User: The target is a polymerase nucleotidyl transferase domain-containing protein from Bacteroidota, possibly just one domain of it.

Target sequence: MRNLIIFDLDKTCLMTNDNSNTFSIIREIVSRILPNSKILLFGSRARKDYSDDSDYDFLIITRETIDIRKKRTLKSVLRKELAQLKIPADILIQSEEEIISKKEITGHILRHVLREGVAL

Starting minibinder sequence: SLSELIERMRQTFERLREAEERAEAKIASRSSSSTSEAIDQALDYANDLANTGLKVGIRAEKRGKESPALRREIEERKSAADSVIARLEKV

Advisor: Every structure and binding outcome here comes from computation, not from experiment.

User: Does Ile58Val in the binder weaken or strengthen binding?

Advisor: It is predicted to weaken it. Ile58, on the binder's second helix, rests against the target's Ala83, Lys86 and Pro88. Valine is a carbon shorter and may fill that patch less well, though this design has no reliable pose to check.

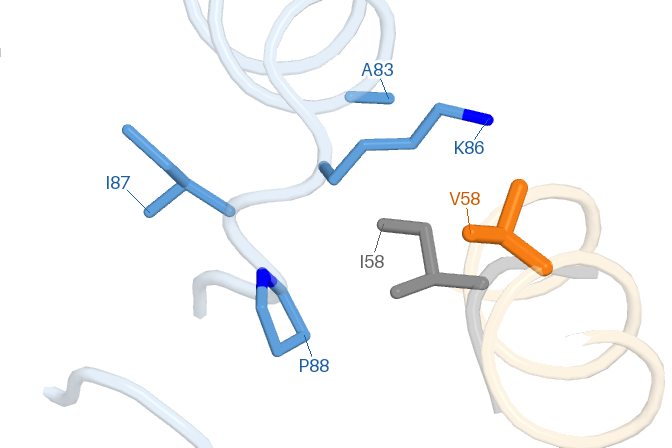
Ile58Val laid onto the earlier pose, with the old side chain gray, the new one orange, and target residues Ala83, Lys86, Ile87 and Pro88 blue. These views use one predicted model apiece and draw its polar contacts as dashes; the text goes by what most predictions agree on, which may be fewer bonds.

User: Does Arg17Tyr improve the fit to the target?

Advisor: No, predicted binding worsens. Arg17, on the first helix, sits near the target's Lys80, so removing its positive charge might seem helpful. Yet the tyrosine design finds no dependable pose, and the contacts don't explain why.

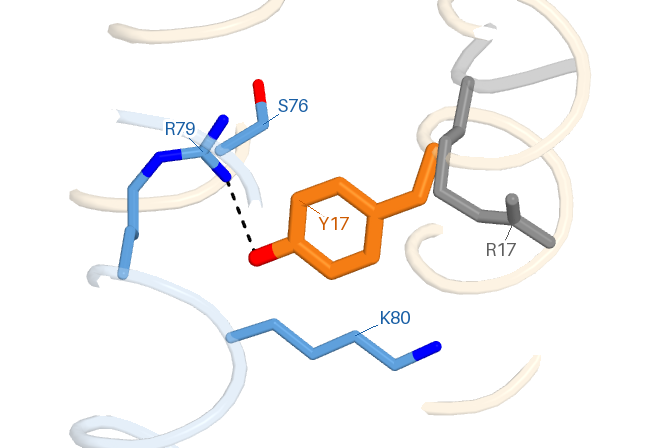
Arg17Tyr with target Ser76, Arg79 and Lys80.

User: How would you describe the impact of Asn51Ile/Lys55Arg?

Advisor: Negative, by prediction. The binder's Asn51 hydrogen-bonds to the target's Asp90 and Ala89 backbone, while its Lys55 forms salt bridges with target Asp55 and Asp90. Isoleucine's side chain cannot hydrogen-bond, and arginine keeps the charge but changes the shape. The pose becomes uncertain, and either replacement could be responsible.

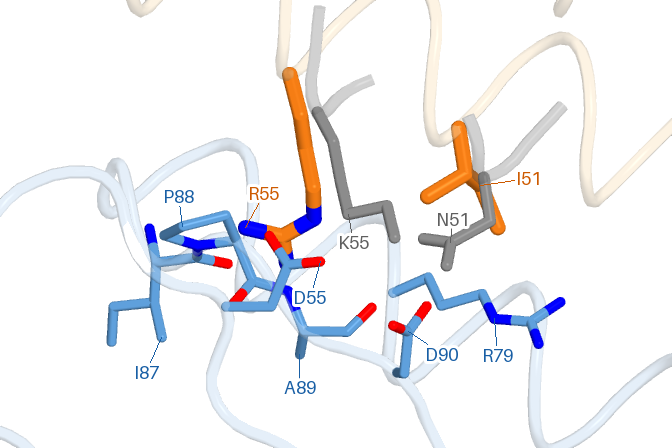
Asn51Ile/Lys55Arg laid onto the earlier pose, with target Asp55, Arg79, Ala89 and Asp90.

User: Assume Leu54Tyr is introduced. Is binding predicted to drop?

Advisor: No, it's predicted to rise sharply, and this becomes the baseline. Leucine lies against the target's Arg79 and Ala83, and tyrosine also reaches Lys80, its broad ring probably suiting the hydrocarbon stems of those basic residues. The pose shifts too: binder Arg59 now hydrogen-bonds to the target's Asp53 backbone, while binder Glu24 leaves target Arg69 and Arg72.

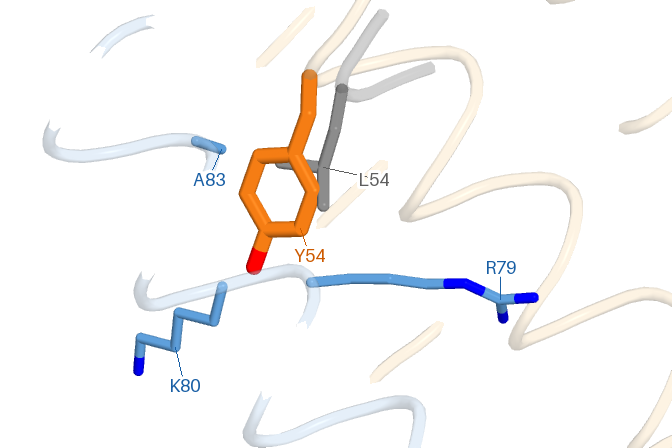
Leu54Tyr with target Arg79, Lys80 and Ala83.

User: Gain, loss or no change from Ile58Trp?

Advisor: A large predicted loss. Tryptophan keeps the target's Pro88 and reaches Asp53, but gives up Ala83 and Lys86. The salt bridge from binder Glu61 to target Lys86 also breaks. With valine faring poorly too, this spot appears to need something close to isoleucine's size and shape.

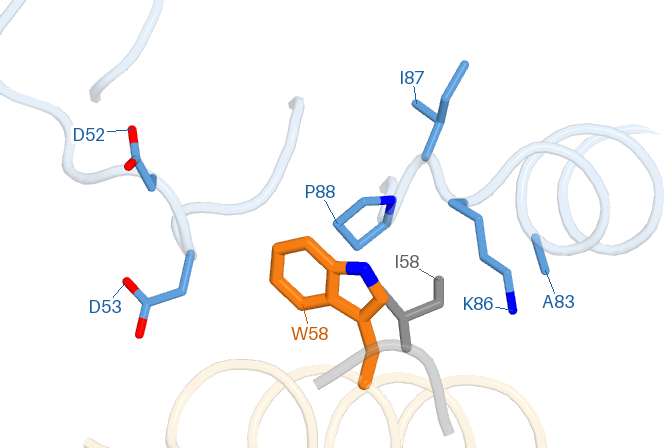
Ile58Trp with target Asp53, Ala83, Lys86 and Pro88.

User: What's your verdict on Arg63Gln: a help, a hindrance or neither?

Advisor: A major hindrance, as modelled. The binder's Arg63 forms a salt bridge with Asp53 in an acidic target loop. Neutral glutamine cannot supply that attraction, which may be why no convincing pose emerges.

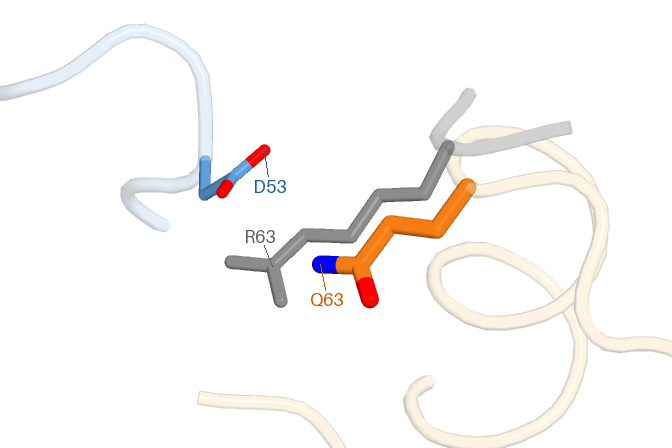
Arg63Gln with target Asp53.

User: Does Leu43Asn/Val91Lys weaken or strengthen binding?

Advisor: The prediction is weaker binding. Like leucine, binder Asn43 lies against the target's Arg72, though it offers less nonpolar surface. At the binder's tail, Val91 only grazes target Arg69, and lysine makes no lasting contact. These small differences don't single out a cause.

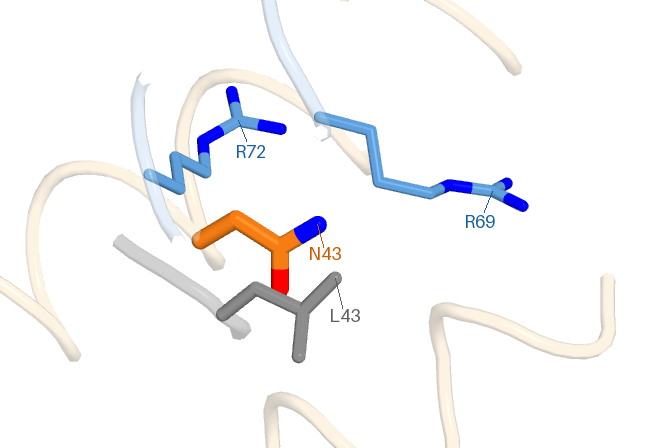
Leu43Asn with target Arg69 and Arg72.

User: Does Ala50Glu improve complementarity at the interface?

Advisor: Yes, predicted binding improves, and the replacement joins the baseline. Alanine has no stable contact with the target, whereas glutamate reaches out from the second helix to hydrogen-bond with target Ser76. Its negative charge probably also suits this basic face.

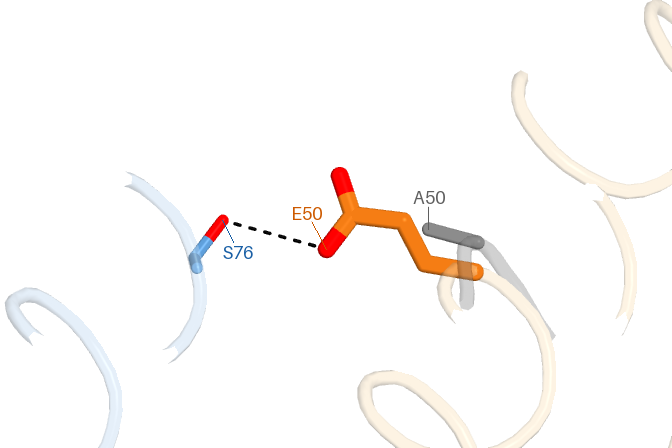
Ala50Glu with target Ser76.

User: What impact does Asp44Ser/Glu61Gln have?

Advisor: A strongly negative one, computationally. Binder residue 44 loses its salt bridge to the target's Arg72, and Gln61 still touches target Lys86 but without the charge pairing. Binder Asp40 also lets go of Arg72. Binder Glu50 gains a bridge to target Arg79, apparently too little to compensate. The blame can't be divided between the replacements.

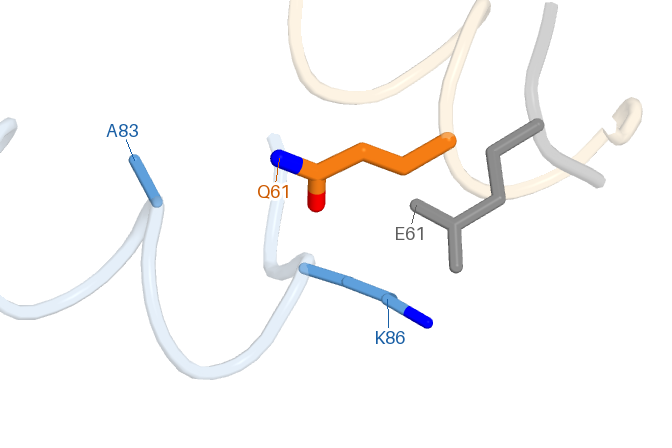
Glu61Gln with target Ala83 and Lys86.

User: With Asp40Glu/Asn47Asp, is binding predicted to drop?

Advisor: No, it's predicted to rise, and both enter the baseline. The longer Glu40 keeps its hold on the target's Arg72 and adds a salt bridge to Arg69. Asn47 only brushes the target in the preceding baseline, whereas Asp47 sits against Arg72 and pairs with Lys75 and Arg79. Binder Glu50 also bridges to target Arg79. Better charge matching is the likely reason, though neither replacement is tested alone.

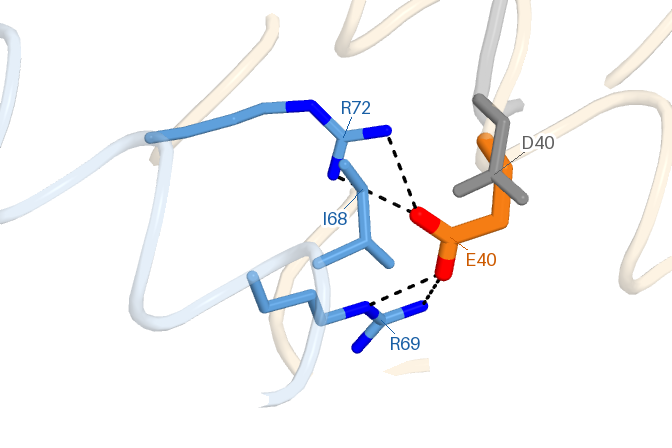
Asp40Glu with target Ile68, Arg69 and Arg72.

User: Gain, loss or no change from Gly53Ile/Arg59Lys?

Advisor: Essentially no predicted change, so the baseline stays. Binder position 53 makes no consistent target contact either way. Lys59 keeps arginine's hydrogen bond to the target's Asp53 backbone and adds contacts with Asp55 and Pro88. Elsewhere, binder Tyr54 trades target Lys80 for Leu82, Ile87 and Pro88, and the exchanges seem to cancel.

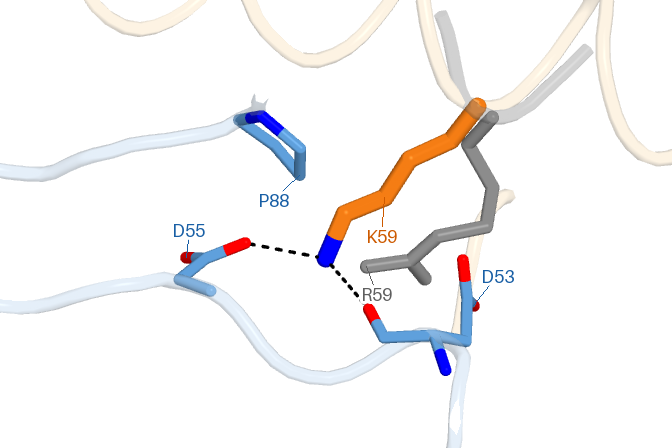
Arg59Lys, from the paired replacement, with target Asp53, Asp55 and Pro88.

User: And Arg59Lys alone: a help, a hindrance or neither?

Advisor: Neither, in the predictions, and it isn't kept. Lysine leaves the target's Asp53 to form a salt bridge with Asp55 and lean on Pro88. Either basic side chain seems able to find a partner in this acidic loop.

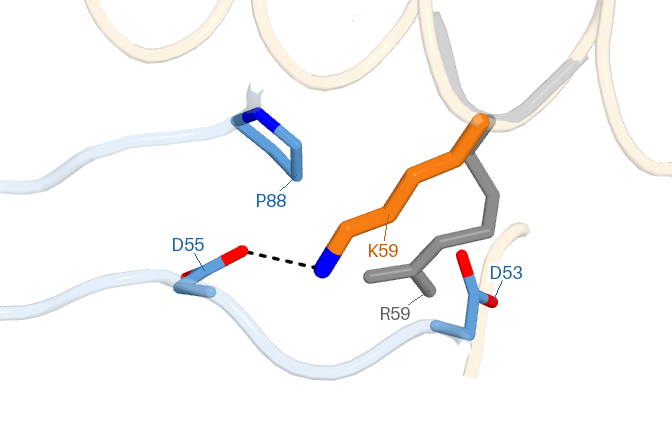
Arg59Lys with target Asp53, Asp55 and Pro88.

User: Does Asp44Gln/Glu50Thr weaken or strengthen binding?

Advisor: It's expected to weaken it. Neither new side chain holds a target contact, so Asp44's bridge to target Arg72 disappears, along with Glu50's links to target Ser76 and Arg79. Binder Glu40 and Leu43 also lose target Arg69. Stripping acids from opposite a basic helix plausibly costs attraction, though their separate shares are unknown.

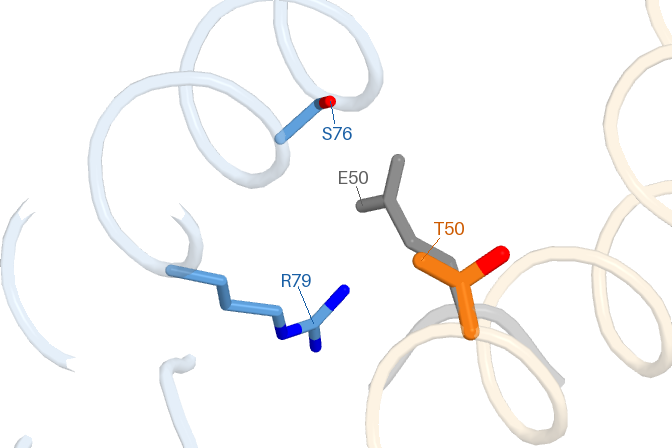
Glu50Thr with target Ser76 and Arg79.

User: Does Lys62Leu improve complementarity?

Advisor: No, predicted binding is about unchanged, and the baseline stands. Lys62 hydrogen-bonds to the target's Asp52 backbone and pairs with Asp53, while leucine merely skims target Lys86. Binder Arg59 picks up a salt bridge to target Asp55, which may offset the loss.

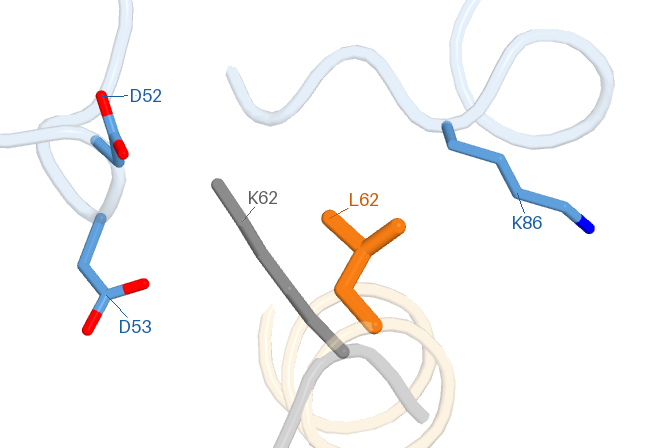
Lys62Leu with target Asp52, Asp53 and Lys86.

User: How would you describe the impact of Glu89Asp?

Advisor: Negligible, as computed, so it isn't adopted. On the binder's third helix, Glu89 makes a backbone hydrogen bond with the target's Arg69. Aspartate keeps it and adds packing and a salt bridge with that arginine. The contacts don't explain why this brings no benefit.

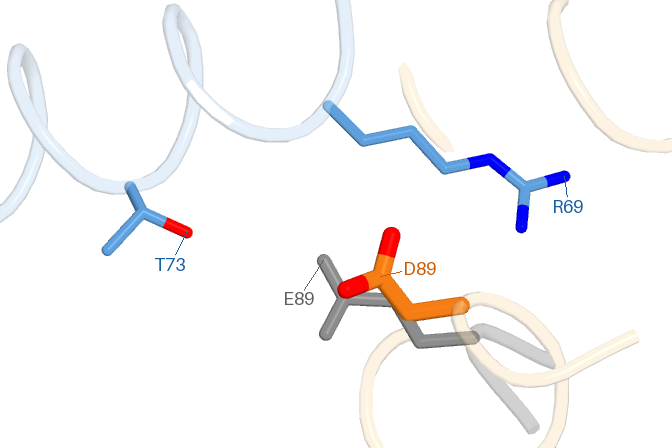
Glu89Asp with target Arg69 and Thr73.

User: Assume Glu50Asp/Asn51Tyr is introduced. Is binding predicted to drop?

Advisor: Yes, it's predicted to drop steeply, with no trustworthy pose. Aspartate may fall short of the target's Ser76 and Arg79, which Glu50 reaches. Tyrosine may be too bulky for Asn51's hydrogen-bonded niche among target Arg79, Ala89 and Asp90. Either could account for the result.

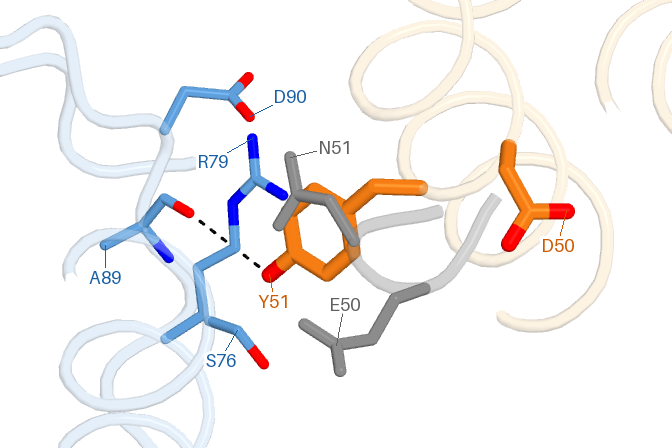
Glu50Asp/Asn51Tyr with target Ser76, Arg79, Ala89 and Asp90.

User: Gain, loss or no change from Leu43Glu/Tyr54Glu?

Advisor: A heavy predicted loss. Glu43 gains a salt bridge to the target's Arg69 but leaves Arg72, and binder Glu40 loses its bonds to both. Glu54 hardly meets target Ala83 and abandons tyrosine's packing on Arg79 and Lys80. Taken together, they suggest that extra acids cannot substitute for nonpolar packing, even on a basic surface.

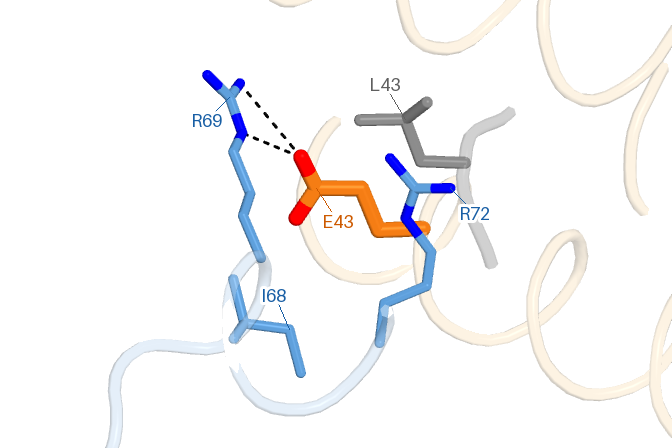
Leu43Glu with target Ile68, Arg69 and Arg72.

User: Is Glu61Ile a help, a hindrance or neither?

Advisor: A serious predicted hindrance, leaving the pose unresolved. Binder Glu61 lies against the target's Lys86 and pairs with its charge, which isoleucine cannot do. Together with the design containing Gln61, this suggests that the acid matters.

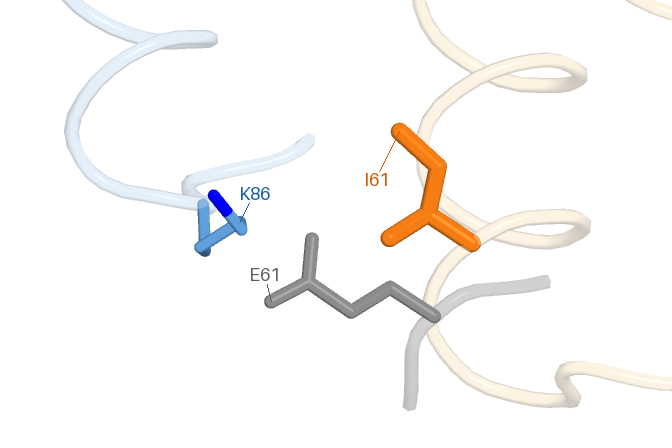
Glu61Ile with target Lys86.

User: Does Lys62His weaken or strengthen binding?

Advisor: Neither; predicted binding holds steady, and the baseline remains. Histidine still rests on the target's Asp52 and replaces the salt bridge to Asp53 with a hydrogen bond. Since leucine is tolerated too, a charge here seems optional.

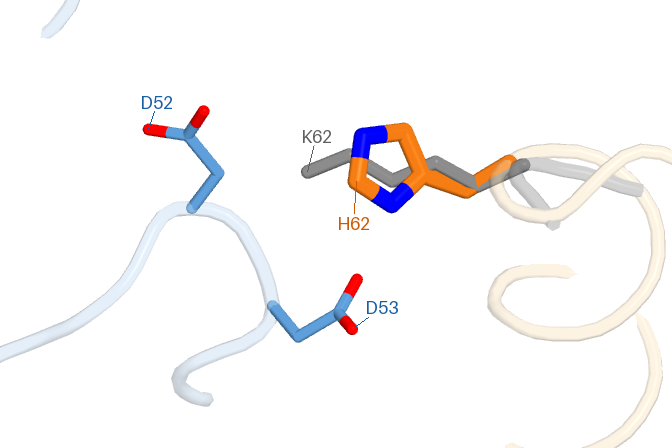
Lys62His with target Asp52 and Asp53.

User: Which design is best overall?

Advisor: The one carrying Asp40Glu/Asn47Asp/Ala50Glu/Leu54Tyr, which has a confidently modelled interface and is predicted to bind far better than the start.

Its sequence is: SLSELIERMRQTFERLREAEERAEAKIASRSSSSTSEAIEQALDYADDLENTGYKVGIRAEKRGKESPALRREIEERKSAADSVIARLEKV

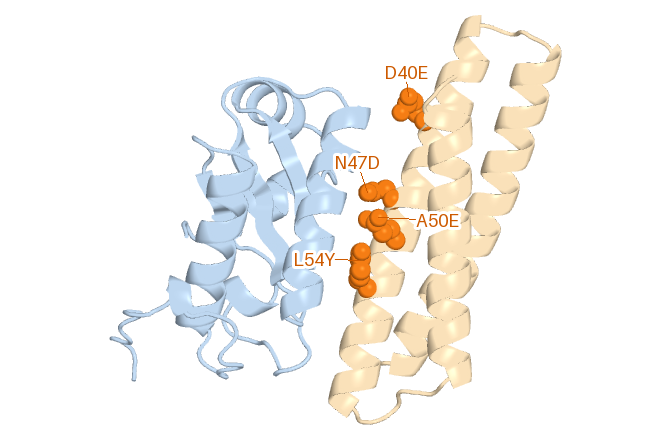
The whole final complex, with the target pale blue, the binder pale orange and side chains that differ from the start as orange spheres.

User: What does this target want from a binder?

Advisor: The predictions favor a helix whose charges mirror the target's, with close packing in between. Acids at binder positions 40, 44, 47 and 50 face the target's Arg69, Arg72, Lys75 and Arg79, with Leu43 packed among them. Binder Tyr54 covers target Arg79, Lys80 and Ala83, and binder Ile58 fits against target Ala83, Lys86 and Pro88.

They also favor keeping the binder's Glu61 opposite target Lys86 and its Arg63 opposite target Asp53. Binder Asn51 and Lys55 form a polar network around target Asp90, although they are only replaced in paired designs. There is more freedom elsewhere in the binder: position 59 accepts lysine, 62 leucine or histidine, and 89 aspartate.

The predictions argue against shrinking or enlarging binder Ile58, neutralizing its neighbors Glu61 and Arg63 or the acidic stretch, putting tyrosine at 17, and trading the packing residues at 43 and 54 together for charges.